Biochemist: The target is the rRNA maturation RNase YbeY from Candidatus Roizmanbacteria, possibly just one domain, and the binder is a nanobody, numbered sequentially along its chain.

Target: MINIYGSSRYKINKKGLKKFAQSVLDRYQIGKIANVNIALVGKRKMIELASKYKDENVALPVLSFSYYQDKTTSDNTLGEVVICYPQAVILAAQREKRVDQMFNTLVEHGIQNLFTK

Starting nanobody: QVQLQESGGGLVQAGGSLRLSCAVSGSFSPPYAMGWYRQAPGKQREFVASINVVGIINYRDSVKGRFTISRDNAKNTVYLQMNSLKPEDTAVYYCNAKVLLPGSTGPAEGYWGQGTQVTVSS

Predicted starting complex, target first:
């Protein structure tokens, strides 16, 4: 199941993104009730995350944080994909893509990174 | 070495309140996520609440509106305010922290506290 979080000021097609992200997650066939969170953040928050956890000092367009799966619990959250909204909009413009297409691309890469080393 | 220390458990009458605390020490970077789980005898350890560094908060449905999770980032401490306690809330409550190890590209490692007993009498 896909859950999307972010300030209401971030204008996105949440239903479309959720549907697309679920189709990407379904490719991996990981349990029936696995959850992935998608969080939309601003530039300042992404710089903070990148510096604290990835040793980068810039606002990346997407980051992924996977969780170790502990089979002794009922928790089925696989991890989180964090998207920097302003960087995603800039990247869409730079690549001459629709904004919703760019969010799909970033979410797809983010979900793939939850399952790859 | 990452260590978690829970406190605040005890015996309380139904309708009462408790506040649990969990302090994390030995973590190279702040935990990405912290949360509370509980386990009654003979049952699987179940999720109660979580909070992460991007501000995502989640609750088990049966505790929504009664429990509140919060975090003090300066102290690497998470709290669980438990109000309107019911006998079915009786369990050992465990703190969990998800920590990204330096240089690791793998999943955040999960660390557990020793647990604190919460007993709610009718």
């Amino acid at each position: 199941m896909i859950n999307i979080y972010g300030s209401s000021r971030y204008k996105i097609n949440k239903k479309g993104l959720k549907k697309f992200a679920q189709s990407v997650l379904d490719r991996y066939q990981i349990g029936k009730i696995a959850n992935v969170n998608i969080a939309l953040v601003g530039k300042r928050k992404m710089i903070e995350l990148a510096s604290k956890y990835k040793d980068e000092n810039v606002a990346l367009p997407v980051l992924s944080f996977s969780y170790y799966q502990d089979k002794t619990t009922s928790d089925n959250t696989l991890g989180e994909v964090v998207i920097c909204y302003p960087q995603a909009v800039i990247l869409a413009a730079q690549r001459e893509k629709r904004v919703d297409q760019m969010f799909n691309t970033l979410v797809e890469h983010g979900i793939q990174n939850l399952f790859t080393k | 070495q990452v260590q978690l220390q829970e406190s605040g458990g005890g015996l309380v009458q139904a309708g009462g309140s408790l506040r649990l605390s969990c302090a994390v020490s030995g973590s190279f970077s702040p935990p990405y996520a912290m949360g509370w789980y509980r386990q009654a005898p003979g049952k699987q350890r179940e999720f109660v609440a979580s909070i992460n560094v991007v501000g995502i908060i989640n609750y088990r449905d049966s505790v929504k509106g009664r429990f509140t999770i919060s975090r003090d980032n300066a102290k690497n401490t998470v709290y669980l305010q438990m109000n309107s306690l019911k006998p079915e809330d009786t369990a050992v409550y465990y703190c969990n922290a998800k920590v990204l190890l330096p240089g690791s590209t793998g999943p955040a490692e999960g660390y557990w506290g020793q647990g604190t007993q919460v007993t709610v009498s009718s």

What is the site like?

Structural biologist: It spans a helix bearing target L49 and Y53, strands bearing Y5, F65, Y67 and E80, and a loop from Y68 to T77. All structures and binding outcomes here are computed, not measured.

Biochemist: The first trial makes the binder substitutions P30W and K98I. What's the binding outcome?

Structural biologist: A predicted reduction. In CDR1, W30 keeps the backbone hydrogen bond to target Y53 and adds packing on K52. In CDR3, I98 still meets target Y67, but binder Y37 loses its packing on target D75. Neither substitution can be blamed alone, and the start remains the working design.

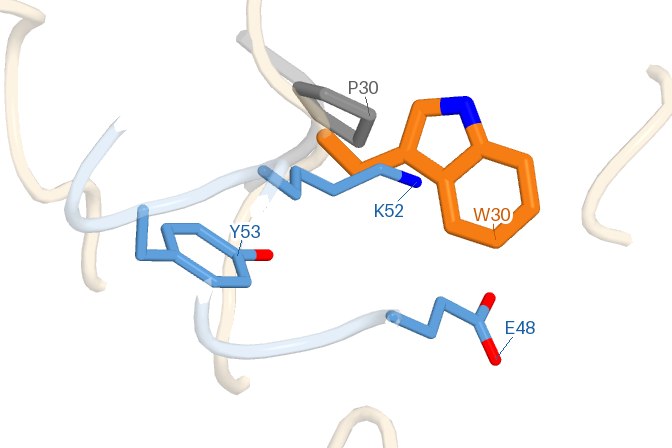
P30W near target K52 and Y53, with old side chains gray, new ones orange and target residues blue. Only one of the repeated predictions is pictured each time, with dashes for its possible hydrogen bonds; some don't hold up in repeat predictions, and the text doesn't count them.

Biochemist: Rank L101P against the working design: which binds more strongly?

Structural biologist: The variant, by prediction, so it becomes the working design. Neither residue holds a steady target contact; proline may help by stiffening CDR3. Elsewhere, binder S29 gains packing on target Y53, while binder N58 loses its hydrogen bond to target Y5.

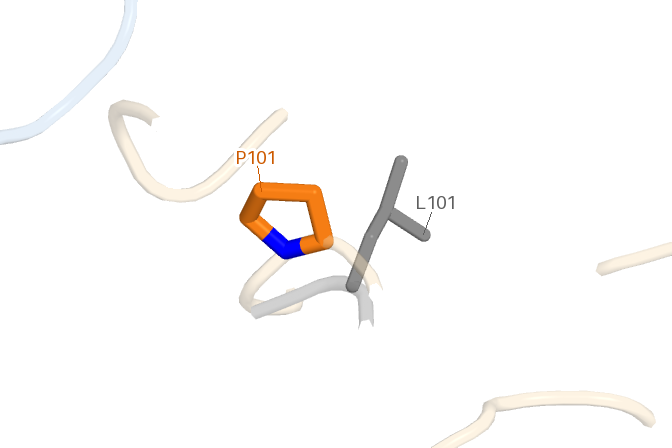
L101P, with no target residue close enough to draw.

Biochemist: Is binding diminished in the P107F variant?

Structural biologist: Yes, greatly, in the prediction. This CDR3 proline rests against target S66, Y67 and Y68. Phenylalanine keeps only S66 of those and reaches toward L114 through K117, while binder A108 loses its backbone bond to target Y68. The larger ring probably disturbs the backbone pairing.

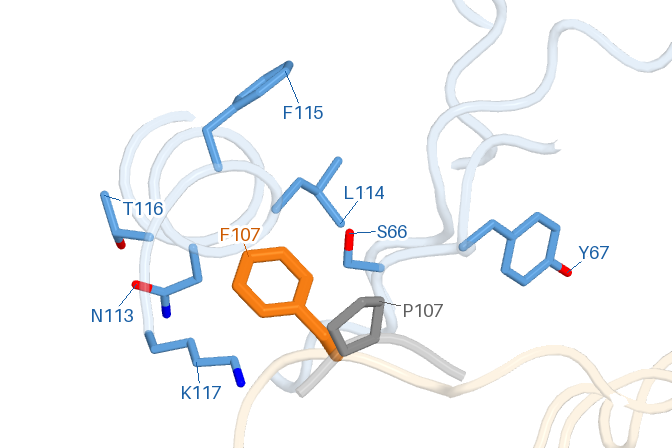
P107F with target S66, Y67 and N113 through K117.

Biochemist: Is S104I with P107R an upgrade?

Structural biologist: No, a large predicted downgrade. In CDR3, I104 loses serine's hydrogen bond to the target Y53 backbone. R107 bonds to the target Y68 backbone but leaves Y67, and binder Y32 lets go of target E80. Losing proline may again matter, though it isn't isolated here.

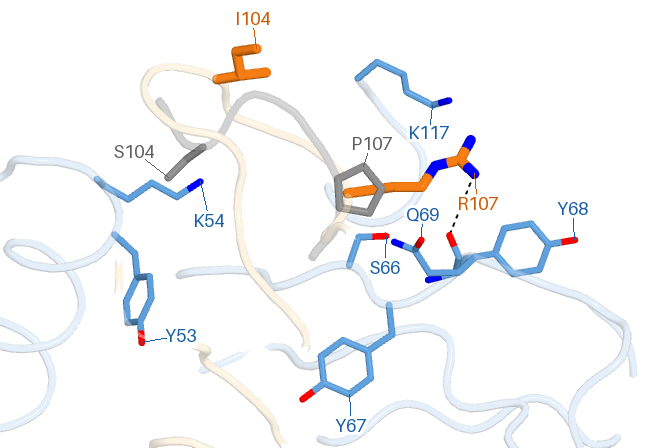
S104I and P107R near target Y53, K54 and S66 through Q69.

Biochemist: Should I expect N52D with K98V to boost binding?

Structural biologist: No, expect a steep decline, with no reliable modelled complex. Binder N52, in CDR2, hydrogen-bonds to target E80, and binder K98 forms a salt bridge with target D75. Adding an acid and removing a base probably both suit this acidic patch poorly.

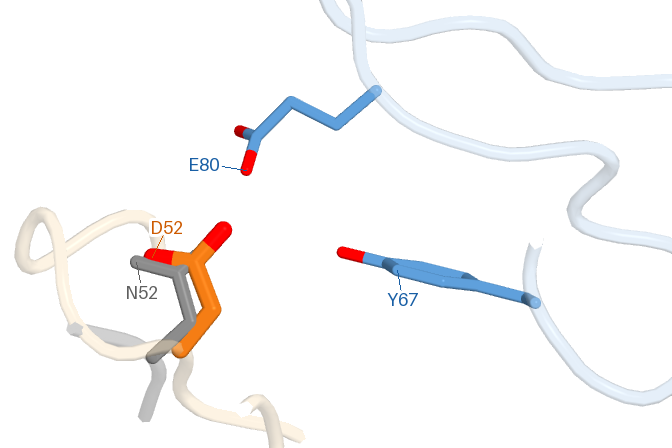
N52D beside target Y67 and E80.

Biochemist: What does S104R alone do to binding?

Structural biologist: No meaningful shift is predicted. Arginine trades the bond to the target Y53 backbone for packing on K54 and D55 and a salt bridge with D55. The exchange seems even, and serine stays.

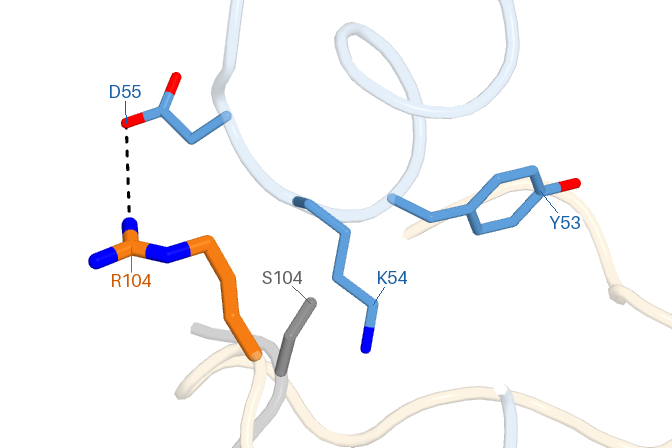
S104R with target Y53, K54 and D55.

Biochemist: Which ranks higher, E109D or the working design?

Structural biologist: The working design is predicted to bind far more strongly. Either acid at this CDR3 position only grazes target Y68, yet binder P107 loses its packing on target Y67 and Y68. The shorter side chain may reshape the loop; its own contacts don't explain the drop.

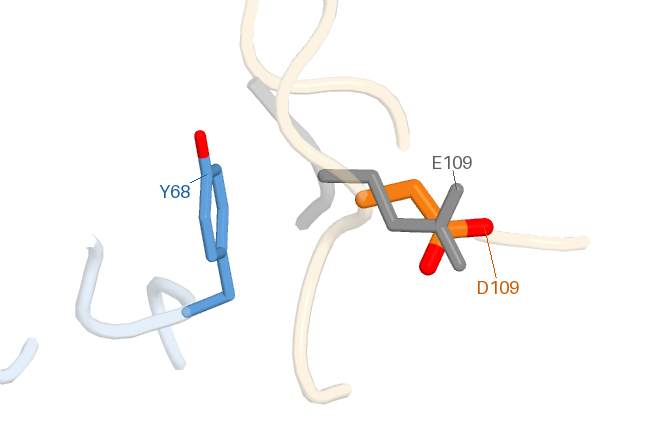
E109D near target Y68.

Biochemist: Does P30L with V54R diminish binding?

Structural biologist: Yes, predicted binding falls sharply, and the binder finds no convincing placement. Binder P30 had a backbone bond to target Y53, and V54, in CDR2, sat against target A39, L49 and V82. A long, charged arginine plausibly fits that hydrophobic patch badly, though P30L may contribute.

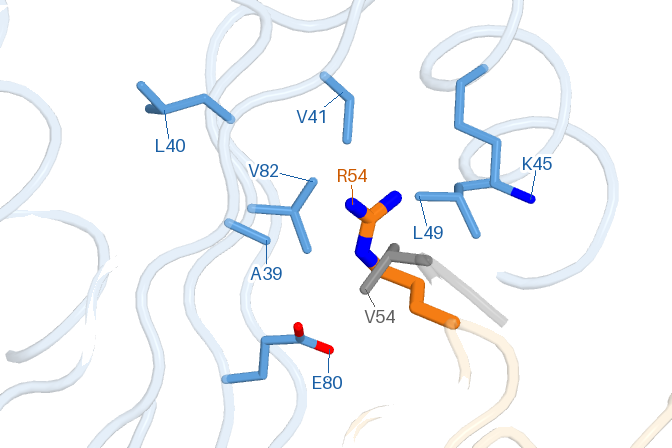
V54R among target A39, K45, L49, E80 and V82.

Biochemist: Would S104W with A108D be an upgrade?

Structural biologist: No, a major computed downgrade, leaving the binding geometry uncertain. Binder S104 bonded to target Y53, and A108 paired its backbone with target S66 and Y68. Position 104 tolerated arginine, so I suspect aspartate crowds that pairing, but tryptophan could also interfere.

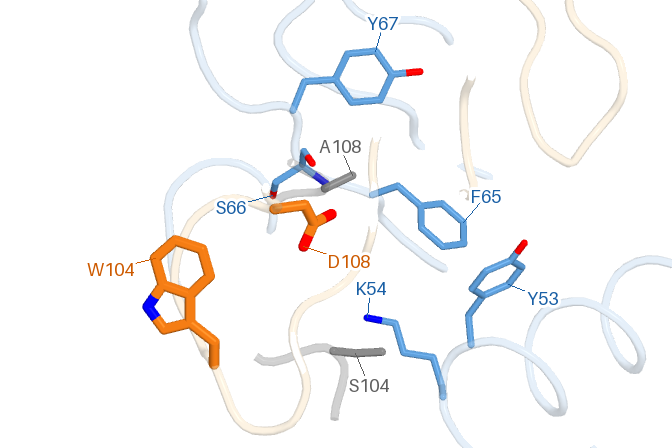
S104W and A108D near target Y53, K54, F65, S66 and Y67.

Biochemist: Is a boost likely from N52R with V53K?

Structural biologist: No, expect a large decline; no trustworthy complex emerges. Binder N52 bonded to target E80, while binder V53 packed against target L49 and Y53. Arginine may be too long despite its complementary charge, and lysine brings charge to a hydrophobic contact.

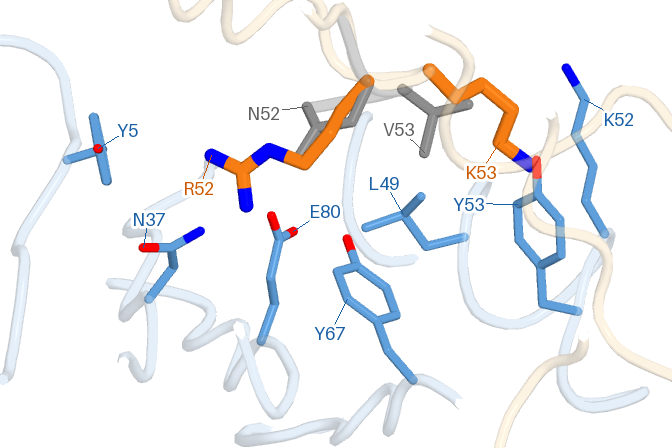
N52R and V53K laid onto the earlier design's pose, near target L49, Y53, Y67 and E80.

Biochemist: What's the outcome of K98G?

Structural biologist: A large predicted reduction, without a dependable pose. Glycine can supply neither lysine's packing on target Y67 nor its salt bridge with D75, and may loosen CDR3. This single substitution suggests that losing lysine also hurt the earlier pairs.

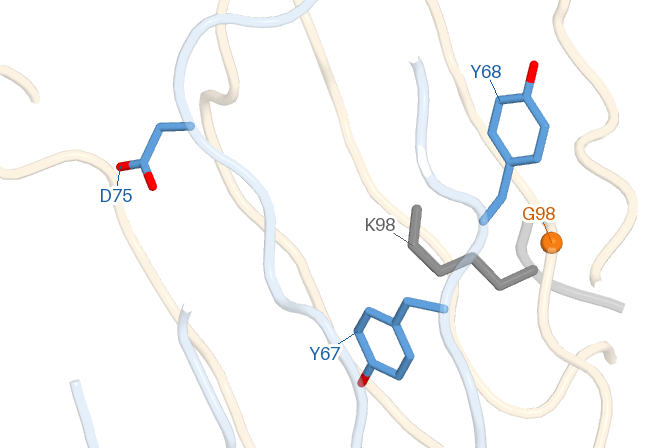
K98G with target Y67, Y68 and D75.

Biochemist: Rank S29Y against the working design.

Structural biologist: The working design is predicted to bind more strongly. This CDR1 position switches from target Y53 to K52. Framework contacts with target T73 and S74 appear, but binder P107 comes off target Y67, which may outweigh them.

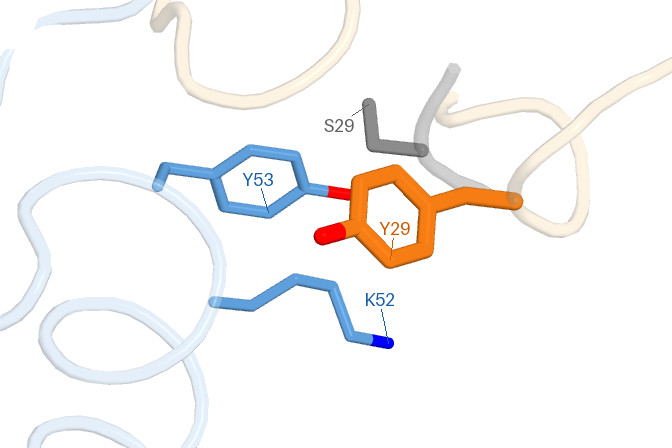
S29Y beside target K52 and Y53.

Biochemist: Is binding diminished by P31I with N58R?

Structural biologist: No, it is predicted to be enhanced, and both enter the working design. In CDR1, I31 takes over P30's backbone bond to target Y53, using an amide hydrogen that proline lacks. In CDR2, N58 hardly reached target Y5, whereas R58 forms a salt bridge with target D75. Either could explain the gain, which comes despite binder Y32 losing its hydrogen bond to target E80.

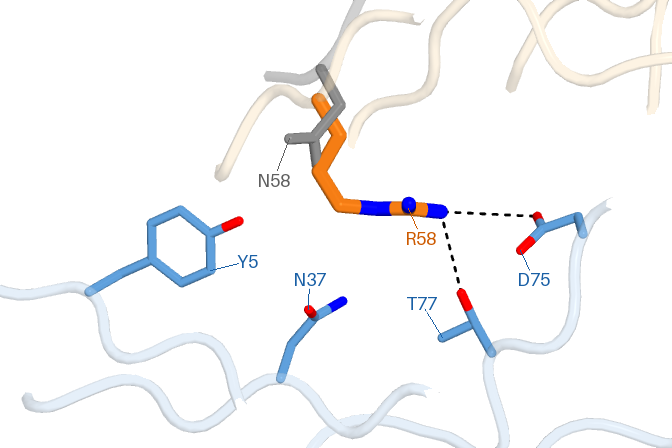
N58R with target Y5, N37, D75 and T77.

Biochemist: Is Y32F with I56V an upgrade?

Structural biologist: Yes, a predicted upgrade, and both are kept. In CDR1, F32 retains packing on target Y53, F65 and Y67 and adds E80; the hydroxyl, no longer bonded to E80, was perhaps dispensable. In CDR2, V56 keeps target Y5 but leaves A39. Binder N52 gains a hydrogen bond to target Y67, while binder I31 loses its bond to target Y53. The credit can't be divided.

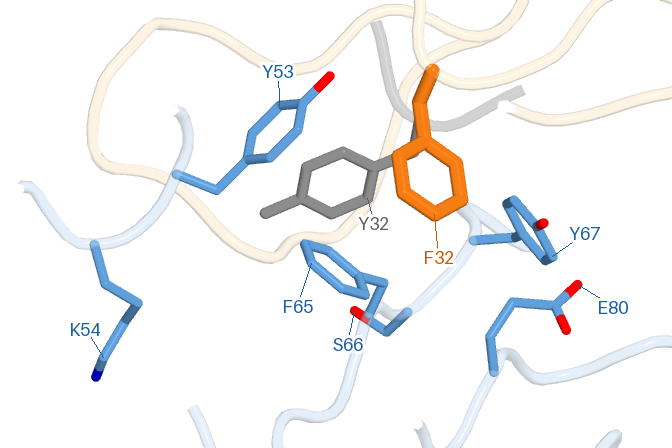
Y32F among target Y53, F65, Y67 and E80.

Biochemist: Should I expect a boost from N52Y?

Structural biologist: No, expect a marked decline. Asparagine hydrogen-bonds to target Y67 and E80. Tyrosine packs against them and bonds to D75 and T77 instead, but the pose shifts and binder F32 leaves target E80. The position seems to need a small, neutral, polar side chain, consistent with the aspartate and arginine trials.

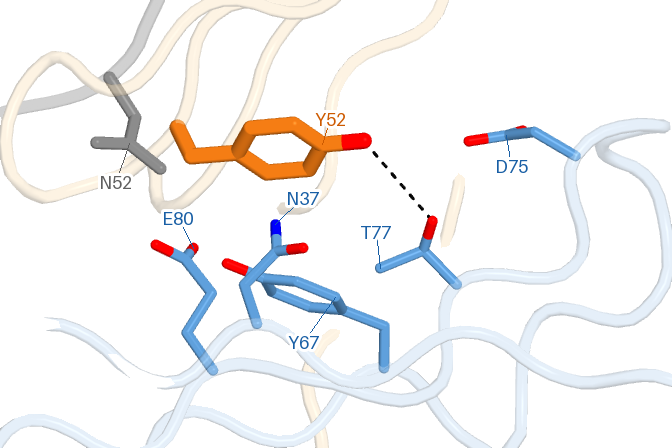
N52Y with target Y67, D75, T77 and E80.

Biochemist: And the binding outcome of G103I?

Structural biologist: A large computed reduction. This CDR3 glycine skims target K52 through K54, and isoleucine makes no lasting contact. Binder S104 loses its backbone bond to target Y53, and binder T105 its packing on target F65. Glycine probably permits a turn that isoleucine resists.

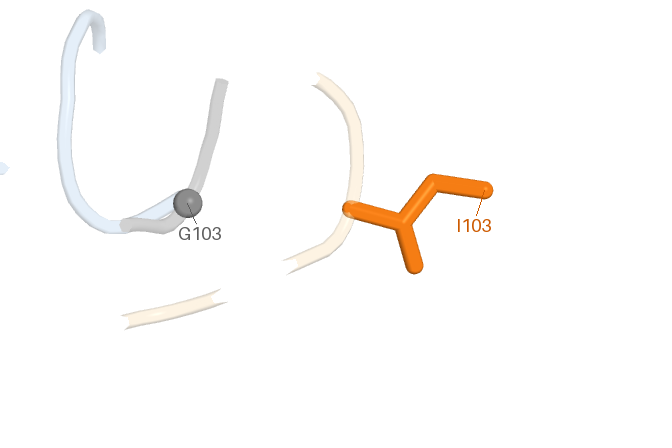
G103I, with the old binder laid onto the new pose and no target residue close enough to draw.

Biochemist: Which design is best overall?

Structural biologist: The one carrying P31I, Y32F, I56V, N58R and L101P. It has a confidently modelled interface and is predicted to bind far better than the start.

Final nanobody: QVQLQESGGGLVQAGGSLRLSCAVSGSFSPIFAMGWYRQAPGKQREFVASINVVGVIRYRDSVKGRFTISRDNAKNTVYLQMNSLKPEDTAVYYCNAKVLPPGSTGPAEGYWGQGTQVTVSS

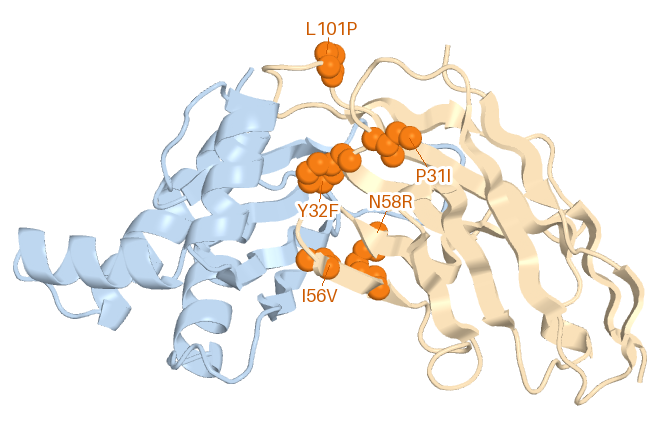
The final complex, with the target pale blue, the binder pale orange and side chains that differ from the start as orange spheres.

Biochemist: What does this target want from a binder?

Structural biologist: The predictions favor hydrophobic packing on target Y53 and F65, supplied by binder F32 and L100, and a compact nonpolar residue, binder V54, against target L49 and V82. Target Y67 and E80 suit asparagine at binder 52. Around target Y67 and D75, the favored designs carry long, basic side chains, binder K98 and R58, while framework Y37, Q44, R45 and W112 hold the target loop from D70 to D75.

CDR3 appears to depend on shape: keep binder P101, G103, P107 and E109, so that T105 and A108 can pair backbones with target S66 and Y68. Binder 104 accepts serine or arginine. The predictions argue against bulk at binder 29, 52, 103 and 107, against removing K98 and, less certainly because those substitutions came in pairs, against charge at 52, 53, 54 and 108.